# A nanobody against a Caballeronia DUF1488 protein

The target is a DUF1488 domain-containing protein from Caballeronia, possibly just one domain of it.

Target sequence: MTFCQIMTSKPEINANISADSASVSFIALSRNNAIQCIITRKALEQCFWVPAGASDARLLKALLDGYERISARAHRKFLAHPASSIRLDVIDFAS

Starting nanobody: DVQLVESGGGLVQPGGSLRLSCAASGRTSSIKLTGWFRQAPGKEREFVVAIFWNGLTADAVSLEGRFTISRDNAKNTVYLQINSLRPEDTAVYYCASKVRLPVYFSLDEDTFDYWGQGTLVTVSS

Every structure and every verdict on binding here comes from computation, not experiment. Residues are numbered sequentially along each chain, not by an antibody scheme.

The nanobody's CDR3 loop lies along a target strand, making backbone-to-backbone hydrogen bonds from Val103, Phe105 and Leu107 to target Gln36, Ala34 and Asn32, respectively. In CDR2, Phe52 and Leu56 cover target Ile27. Each trial makes swaps in the incumbent, the best nanobody so far.

## CDR3 and the target strand

Problem 1. Asp59 has no steady contact, Leu101's backbone hydrogen-bonds to target Gln36, and Ser106 grazes target Asn32 and Asn33. What do D59E, L101Y and S106Q do?

Solution. Predicted affinity falls sharply, and no reliable binding pose emerges. All three side chains grow, so crowding is possible, but no single swap can be blamed.

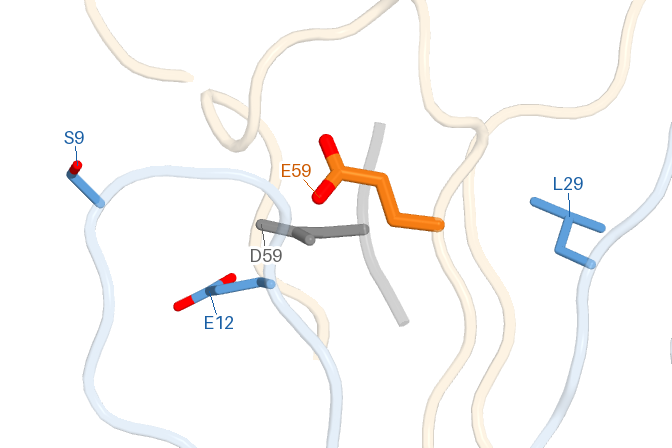
D59E near target Ser9, Glu12 and Leu29, with the old side chain gray, the new one orange and target residues blue. In every panel, a dashed line is a polar contact in that particular model; the text counts only contacts that most of the models share.

Problem 2. Pro102's backbone hydrogen-bonds to target Gln36, while Asp59 lacks a regular partner. What follows from D59P with P102Y?

Solution. There is a large fall in predicted affinity, and the nanobody cannot be placed with confidence. Proline restricts the backbone, so removing one and adding another may reshape both loops.

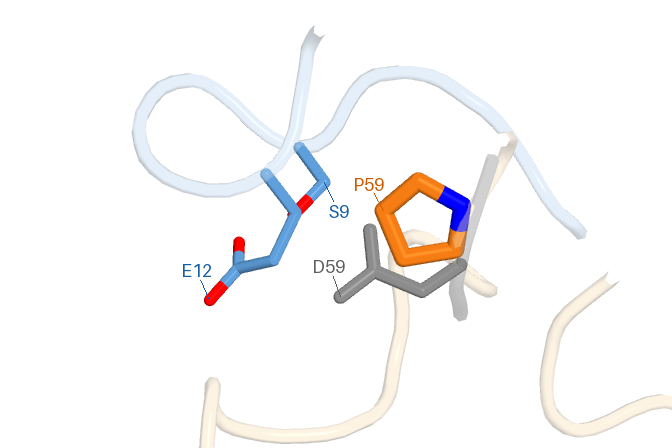
D59P laid onto the incumbent's pose, near target Ser9 and Glu12.

Problem 3. Leu56 rests on target Ala15, Phe26 and Ile27, and Pro102 bonds to target Gln36. How do L56W and P102R fare?

Solution. Predicted affinity falls steeply, leaving the pose uncertain. Tryptophan may be too bulky for this patch, or CDR3 may miss its proline.

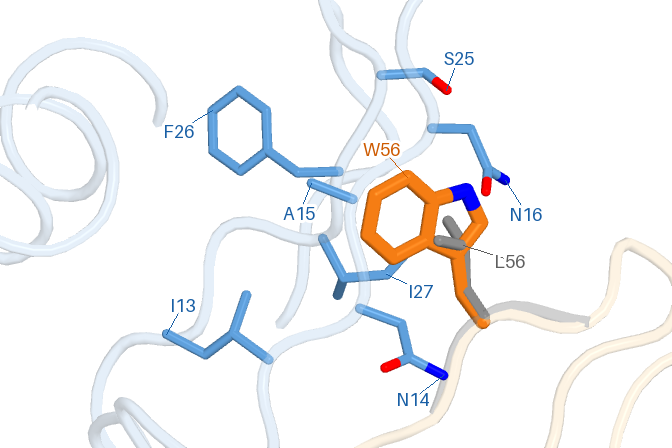
L56W laid onto the incumbent's pose, beside target Ala15, Phe26 and Ile27.

Problem 4. Phe105 lies against target Ala34 and Gln36, Pro102 bonds to that glutamine, and Asp59 holds nothing steadily. What about D59N, P102Y and F105S?

Solution. Predicted affinity falls a long way, with no dependable pose. Serine can still offer a backbone bond, but probably cannot replace the ring's broad nonpolar surface.

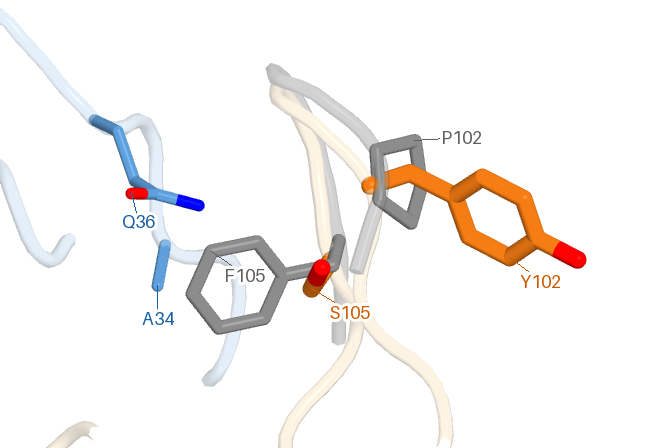
F105S and P102Y with target Ala34 and Gln36.

Problem 5. Tyr104 sits against target Asn33, Ile35 and Phe78, and Asp108 hydrogen-bonds to target Asn32. Where do Y104D and D108E lead?

Solution. They bring a steep fall in predicted affinity and an unresolved pose. A likely cost is putting charged aspartate, which prefers water, against hydrophobic side chains.

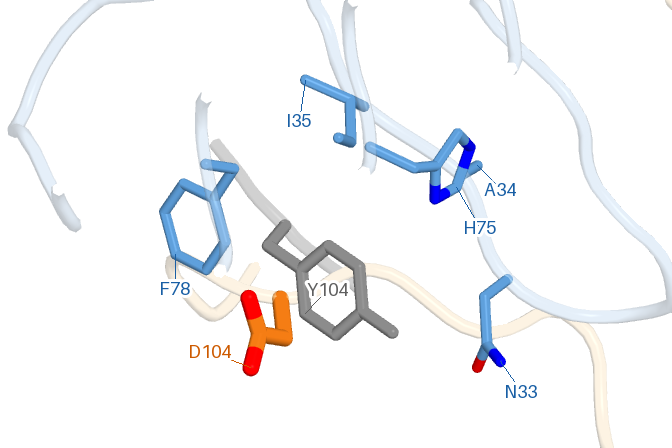
Y104D laid onto the incumbent's pose, facing target Ile35, His75 and Phe78.

Problem 6. Ala58 brushes target Leu29, Tyr104 covers target Ile35 and Phe78, and Leu107 pairs backbones with target Asn32. What comes of A58R, Y104L and L107R?

Solution. Predicted affinity falls heavily, and no clear placement results. Leucine may cover less than tyrosine does, and two arginines may suit this largely uncharged surface poorly.

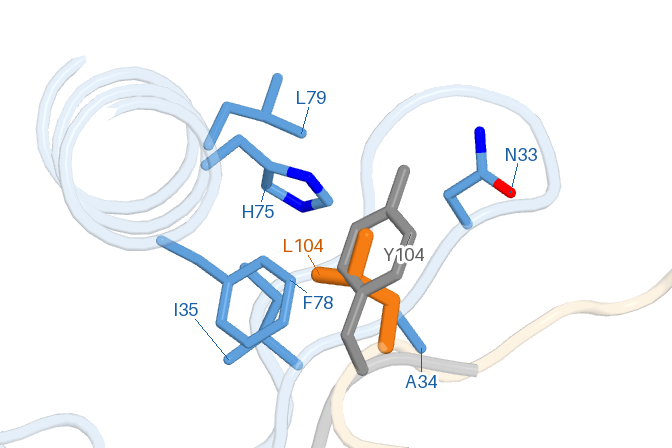
Y104L laid onto the incumbent's pose, near target Asn33, Ile35 and Phe78.

## Both loops around target Ile27 and Gln36

Problem 7. Phe52 leans on target Ile27, and Ala58 just reaches target Leu29. What happens with F52L and A58E?

Solution. Predicted affinity falls, though less drastically. In a shifted pose, Leu52 meets target Ile27 and Gln36, and Glu58 lies against target Leu29. Placing a charge beside that leucine may cost more than the added contact returns.

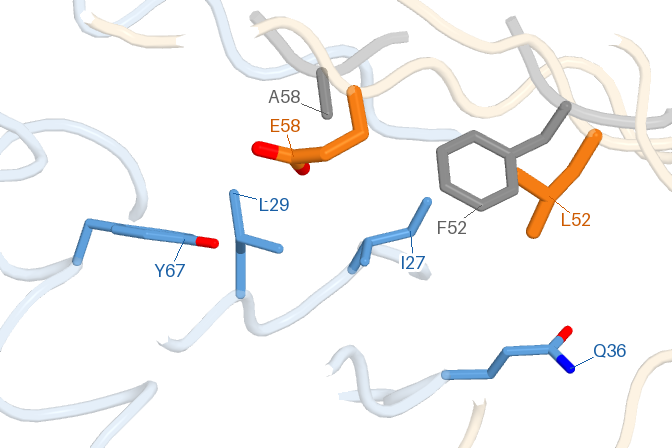
A58E and F52L with target Ile27, Leu29 and Gln36.

Problem 8. Leu101 bonds through its backbone to target Gln36, and Tyr104 contacts target Asn33, Ile35 and Phe78. How does the design respond to L101Q and Y104W?

Solution. Its predicted affinity falls sharply, without a trustworthy pose. Tryptophan keeps an aromatic face but may not fit, or the loop may depend on Leu101.

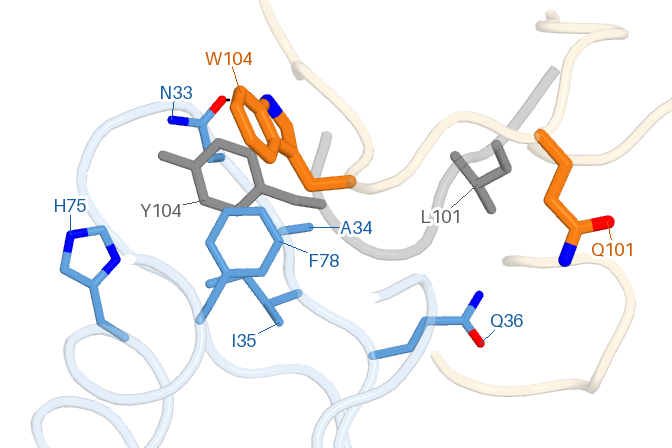
Y104W and L101Q with target Ile35, Gln36 and Phe78.

Problem 9. Leu56 touches target Ala15, Phe26 and Ile27, Asp59 has no fixed partner, and Pro102 bonds to target Gln36. What do L56Y, D59T and P102I bring?

Solution. Predicted affinity falls far, and the placement is doubtful. As in trial 3, a large ring at 56 accompanies the loss of proline, so the two suspects cannot be separated.

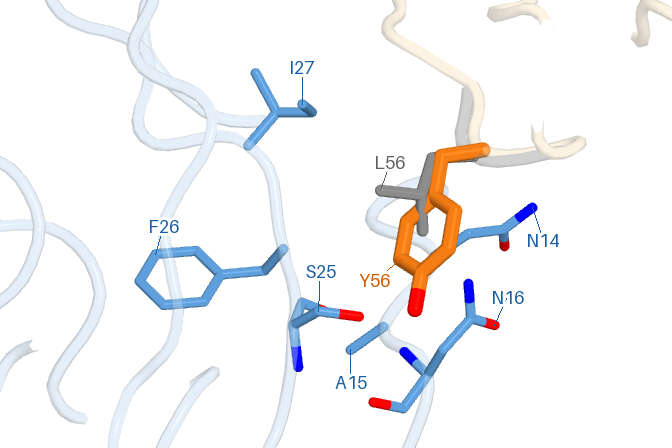
L56Y laid onto the incumbent's pose, by target Ala15, Phe26 and Ile27.

Problem 10. Leu101 and Val103 bond to target Gln36, Val103 also touches target Ser84, and Phe105 covers target Ala34 and Gln36. What of L101Q, V103L and F105M?

Solution. The fall in predicted affinity is large, and no convincing pose appears. Losing the ring at 105 is a plausible cause, although L101Q also features in trial 8.

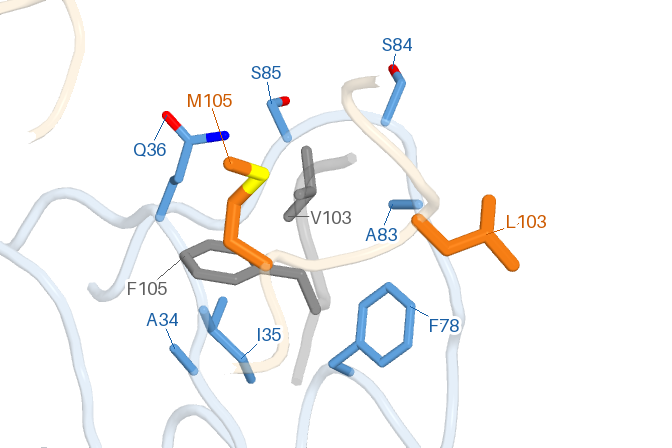
V103L and F105M laid onto the incumbent's pose, near target Ala34, Gln36 and Ser84.

Problem 11. Leu56 sits on target Ala15, Phe26 and Ile27, and Leu107 shares a backbone bond with target Asn32. What do L56M and L107F do?

Solution. Predicted affinity rises, and both swaps pass into a new incumbent. The pose shifts, with Met56 keeping target Phe26 and Ile27 and trading target Ala15 for Ile6. Phe107 retains the backbone bond and lies against target Cys4, Leu29, Asn32 and Ala34. Elsewhere, binder Asn54 gains hydrogen bonds to target Glu12 and Asn16. Flexible, unbranched methionine may mold itself to the hydrophobic patch, but either swap could be responsible.

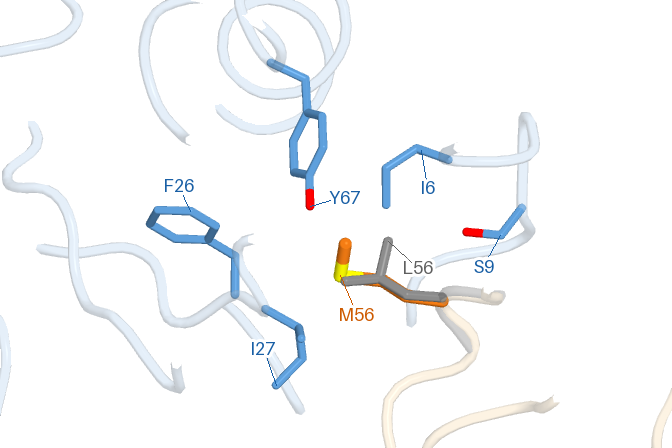
L56M with the old binder laid onto the new pose, near target Ile6, Phe26 and Ile27.

## The CDR3 core and the target's Ser84 loop

Problem 12. Trp53 skims target Glu12, Ala15 and Gln36. Val103 now touches target Phe78 and Ser84, and Phe105 rests on target Ala34. How do W53F, V103P and F105I fare?

Solution. Predicted affinity falls steeply. Pro103 and Ile105 keep their backbone bonds in a shifted pose, the former touching target Ser85 and the latter target Ala34 and Gln36. Phe53 has no steady contact, and binder Asn54 loses its bonds. Although Met56 and Phe107 gain contacts, the smaller side chains at 53 and 105 may support the interface less well.

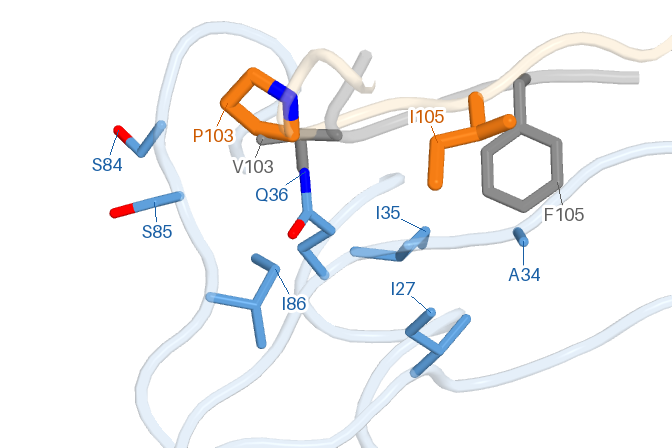
V103P and F105I with target Ala34, Gln36 and Ser85.

Problem 13. Phe52 meets target Ile27, Val103 meets target Phe78 and Ser84, and Phe107 meets target Cys4, Leu29, Asn32 and Ala34. What follows from F52I, V103L and F107L?

Solution. Predicted affinity rises, making this the incumbent, with Met56 retained and leucine restored at 107. The pose shifts again. Ile52 stays on target Ile27, Leu103 lies against target Gln36 and Ser85, and Leu107 touches target Leu29 and Asn32. Both leucines keep their backbone bonds.

Binder Thr57 gains a backbone pairing with target Asn14 and Met56 reaches target Ser25, while Asn54 gives up the contacts gained in trial 11. These aliphatic side chains may let both loops settle more snugly, though the credit belongs to the set.

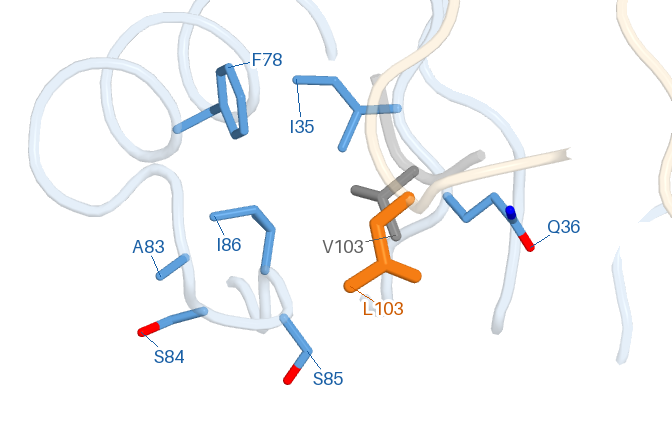
V103L among target Gln36, Phe78, Ser84 and Ser85.

## The aromatic pair and its neighbors

Problem 14. Ile52 touches target Ile27, and Phe105 now spans target Ile27, Ala34 and Gln36. What happens with I52F and F105W?

Solution. Predicted affinity falls sharply, and the pose becomes unreliable. Earlier incumbents accommodate Phe52, so suspicion leans toward the larger Trp105, or toward two rings crowding target Ile27.

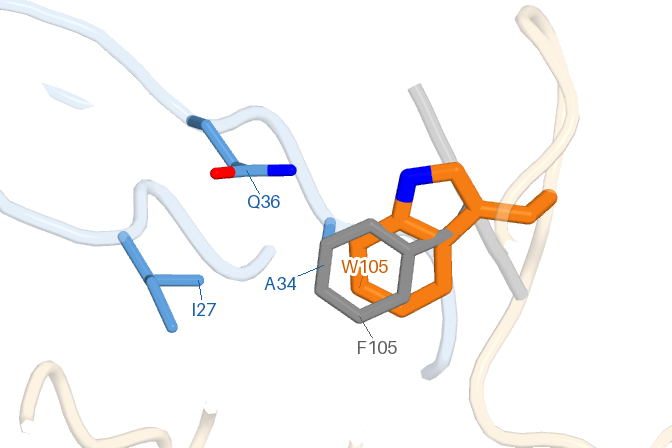
F105W laid onto the incumbent's pose, against target Ile27, Ala34 and Gln36.

Problem 15. Gly55 grazes target Asn14, Tyr104 rests on target Ile35 and Phe78, and Ser106 brushes target Asn32. Where do G55P, Y104Q and S106R lead?

Solution. Predicted affinity falls greatly, and the nanobody adopts a different pose. Pro55 holds no steady contact, Gln104 meets target Asn33, Ile35 and Phe78, and Arg106 meets target Asn32. These contacts alone do not explain the loss. Polar glutamine may substitute poorly for a ring, or proline may distort CDR2.

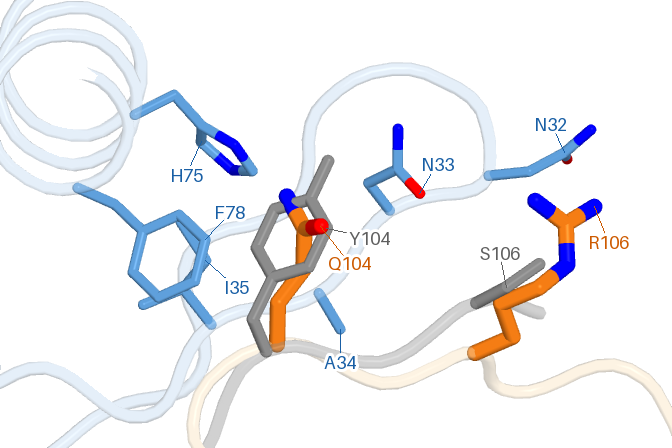
Y104Q and S106R with target Asn32, Ile35 and Phe78.

Problem 16. Met56 lies across target Ser25, Phe26 and Ile27, Phe105 covers target Ile27, Ala34 and Gln36, and Ser106 skims target Asn32. What about M56L, F105N and S106N?

Solution. A large fall in predicted affinity follows, with no credible pose. Since the starting design tolerates Leu56, a likelier cause is small, polar asparagine replacing the ring at 105.

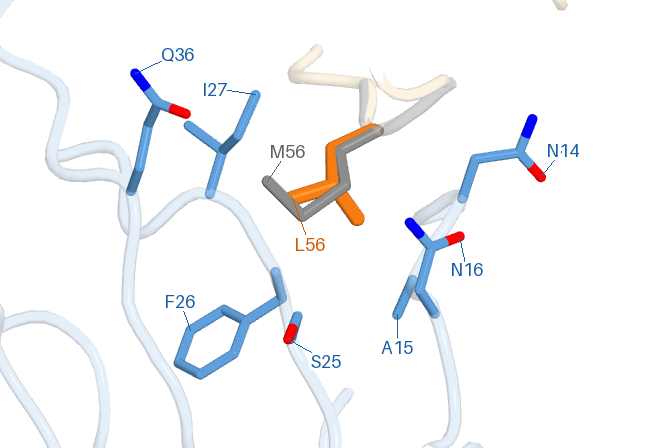
M56L laid onto the incumbent's pose, beside target Ser25, Phe26 and Ile27.

Problem 17. Asp59 lightly touches target Leu29, Phe105 sits on target Ile27, Ala34 and Gln36, and Asp108 bonds to target Asn32. What do D59S, F105G and D108R bring?

Solution. Predicted affinity falls heavily, and the placement is uncertain. Glycine removes the ring and probably loosens the loop, while the charge reversal at 108 may disrupt its hydrogen bond.

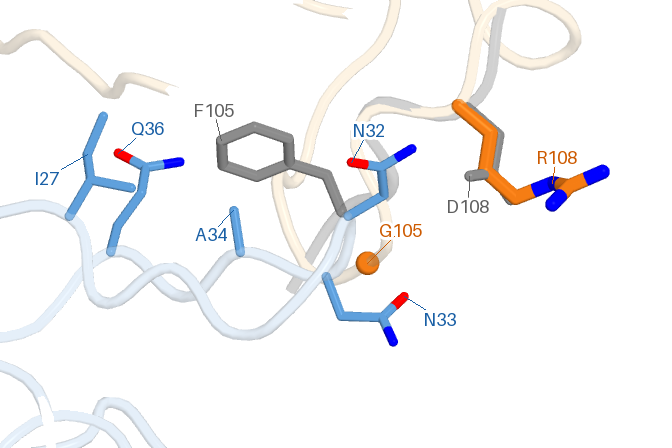
F105G and D108R laid onto the incumbent's pose, near target Ile27, Asn32 and Ala34.

## The whole interface

The best design comes from trial 13. It differs from the start by F52I, L56M and V103L, its modelled interface is confident, and its predicted affinity is far higher.

Final nanobody: DVQLVESGGGLVQPGGSLRLSCAASGRTSSIKLTGWFRQAPGKEREFVVAIIWNGMTADAVSLEGRFTISRDNAKNTVYLQINSLRPEDTAVYYCASKVRLPLYFSLDEDTFDYWGQGTLVTVSS

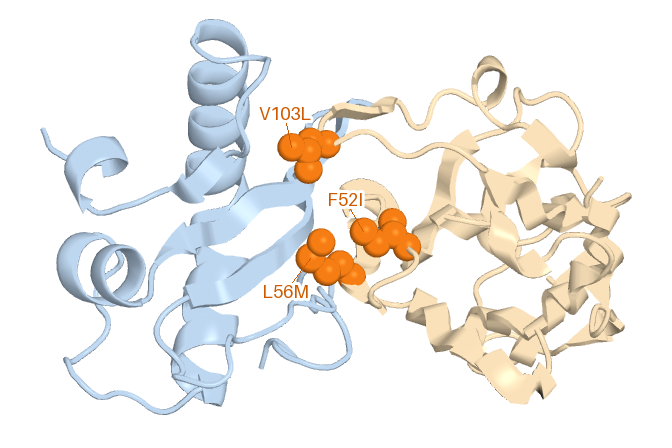
The final complex, with the target pale blue, the binder pale orange and the side chains changed by F52I, L56M and V103L as orange spheres.

What does this target want? The predictions favor a CDR3 whose backbone at 103, 105 and 107 pairs with target Gln36, Ala34 and Asn32. Along it, they favor Tyr104 on target Ile35 and Phe78, Phe105 across target Ile27, Ala34 and Gln36, and leucines at 103 and 107, flanked by Pro102 and the hydrogen-bonding Asp108. In CDR2, they favor medium-sized hydrophobic side chains, Ile52 and Met56, around target Ile27, with a small Ala58 nearby and Thr57 bonded to target Asn14.

They disfavor designs that replace Pro102, Tyr104 or Phe105, put a large ring at 56, or place a charge at 58. Every trial combines swaps, so these preferences are inferred from patterns rather than established one position at a time.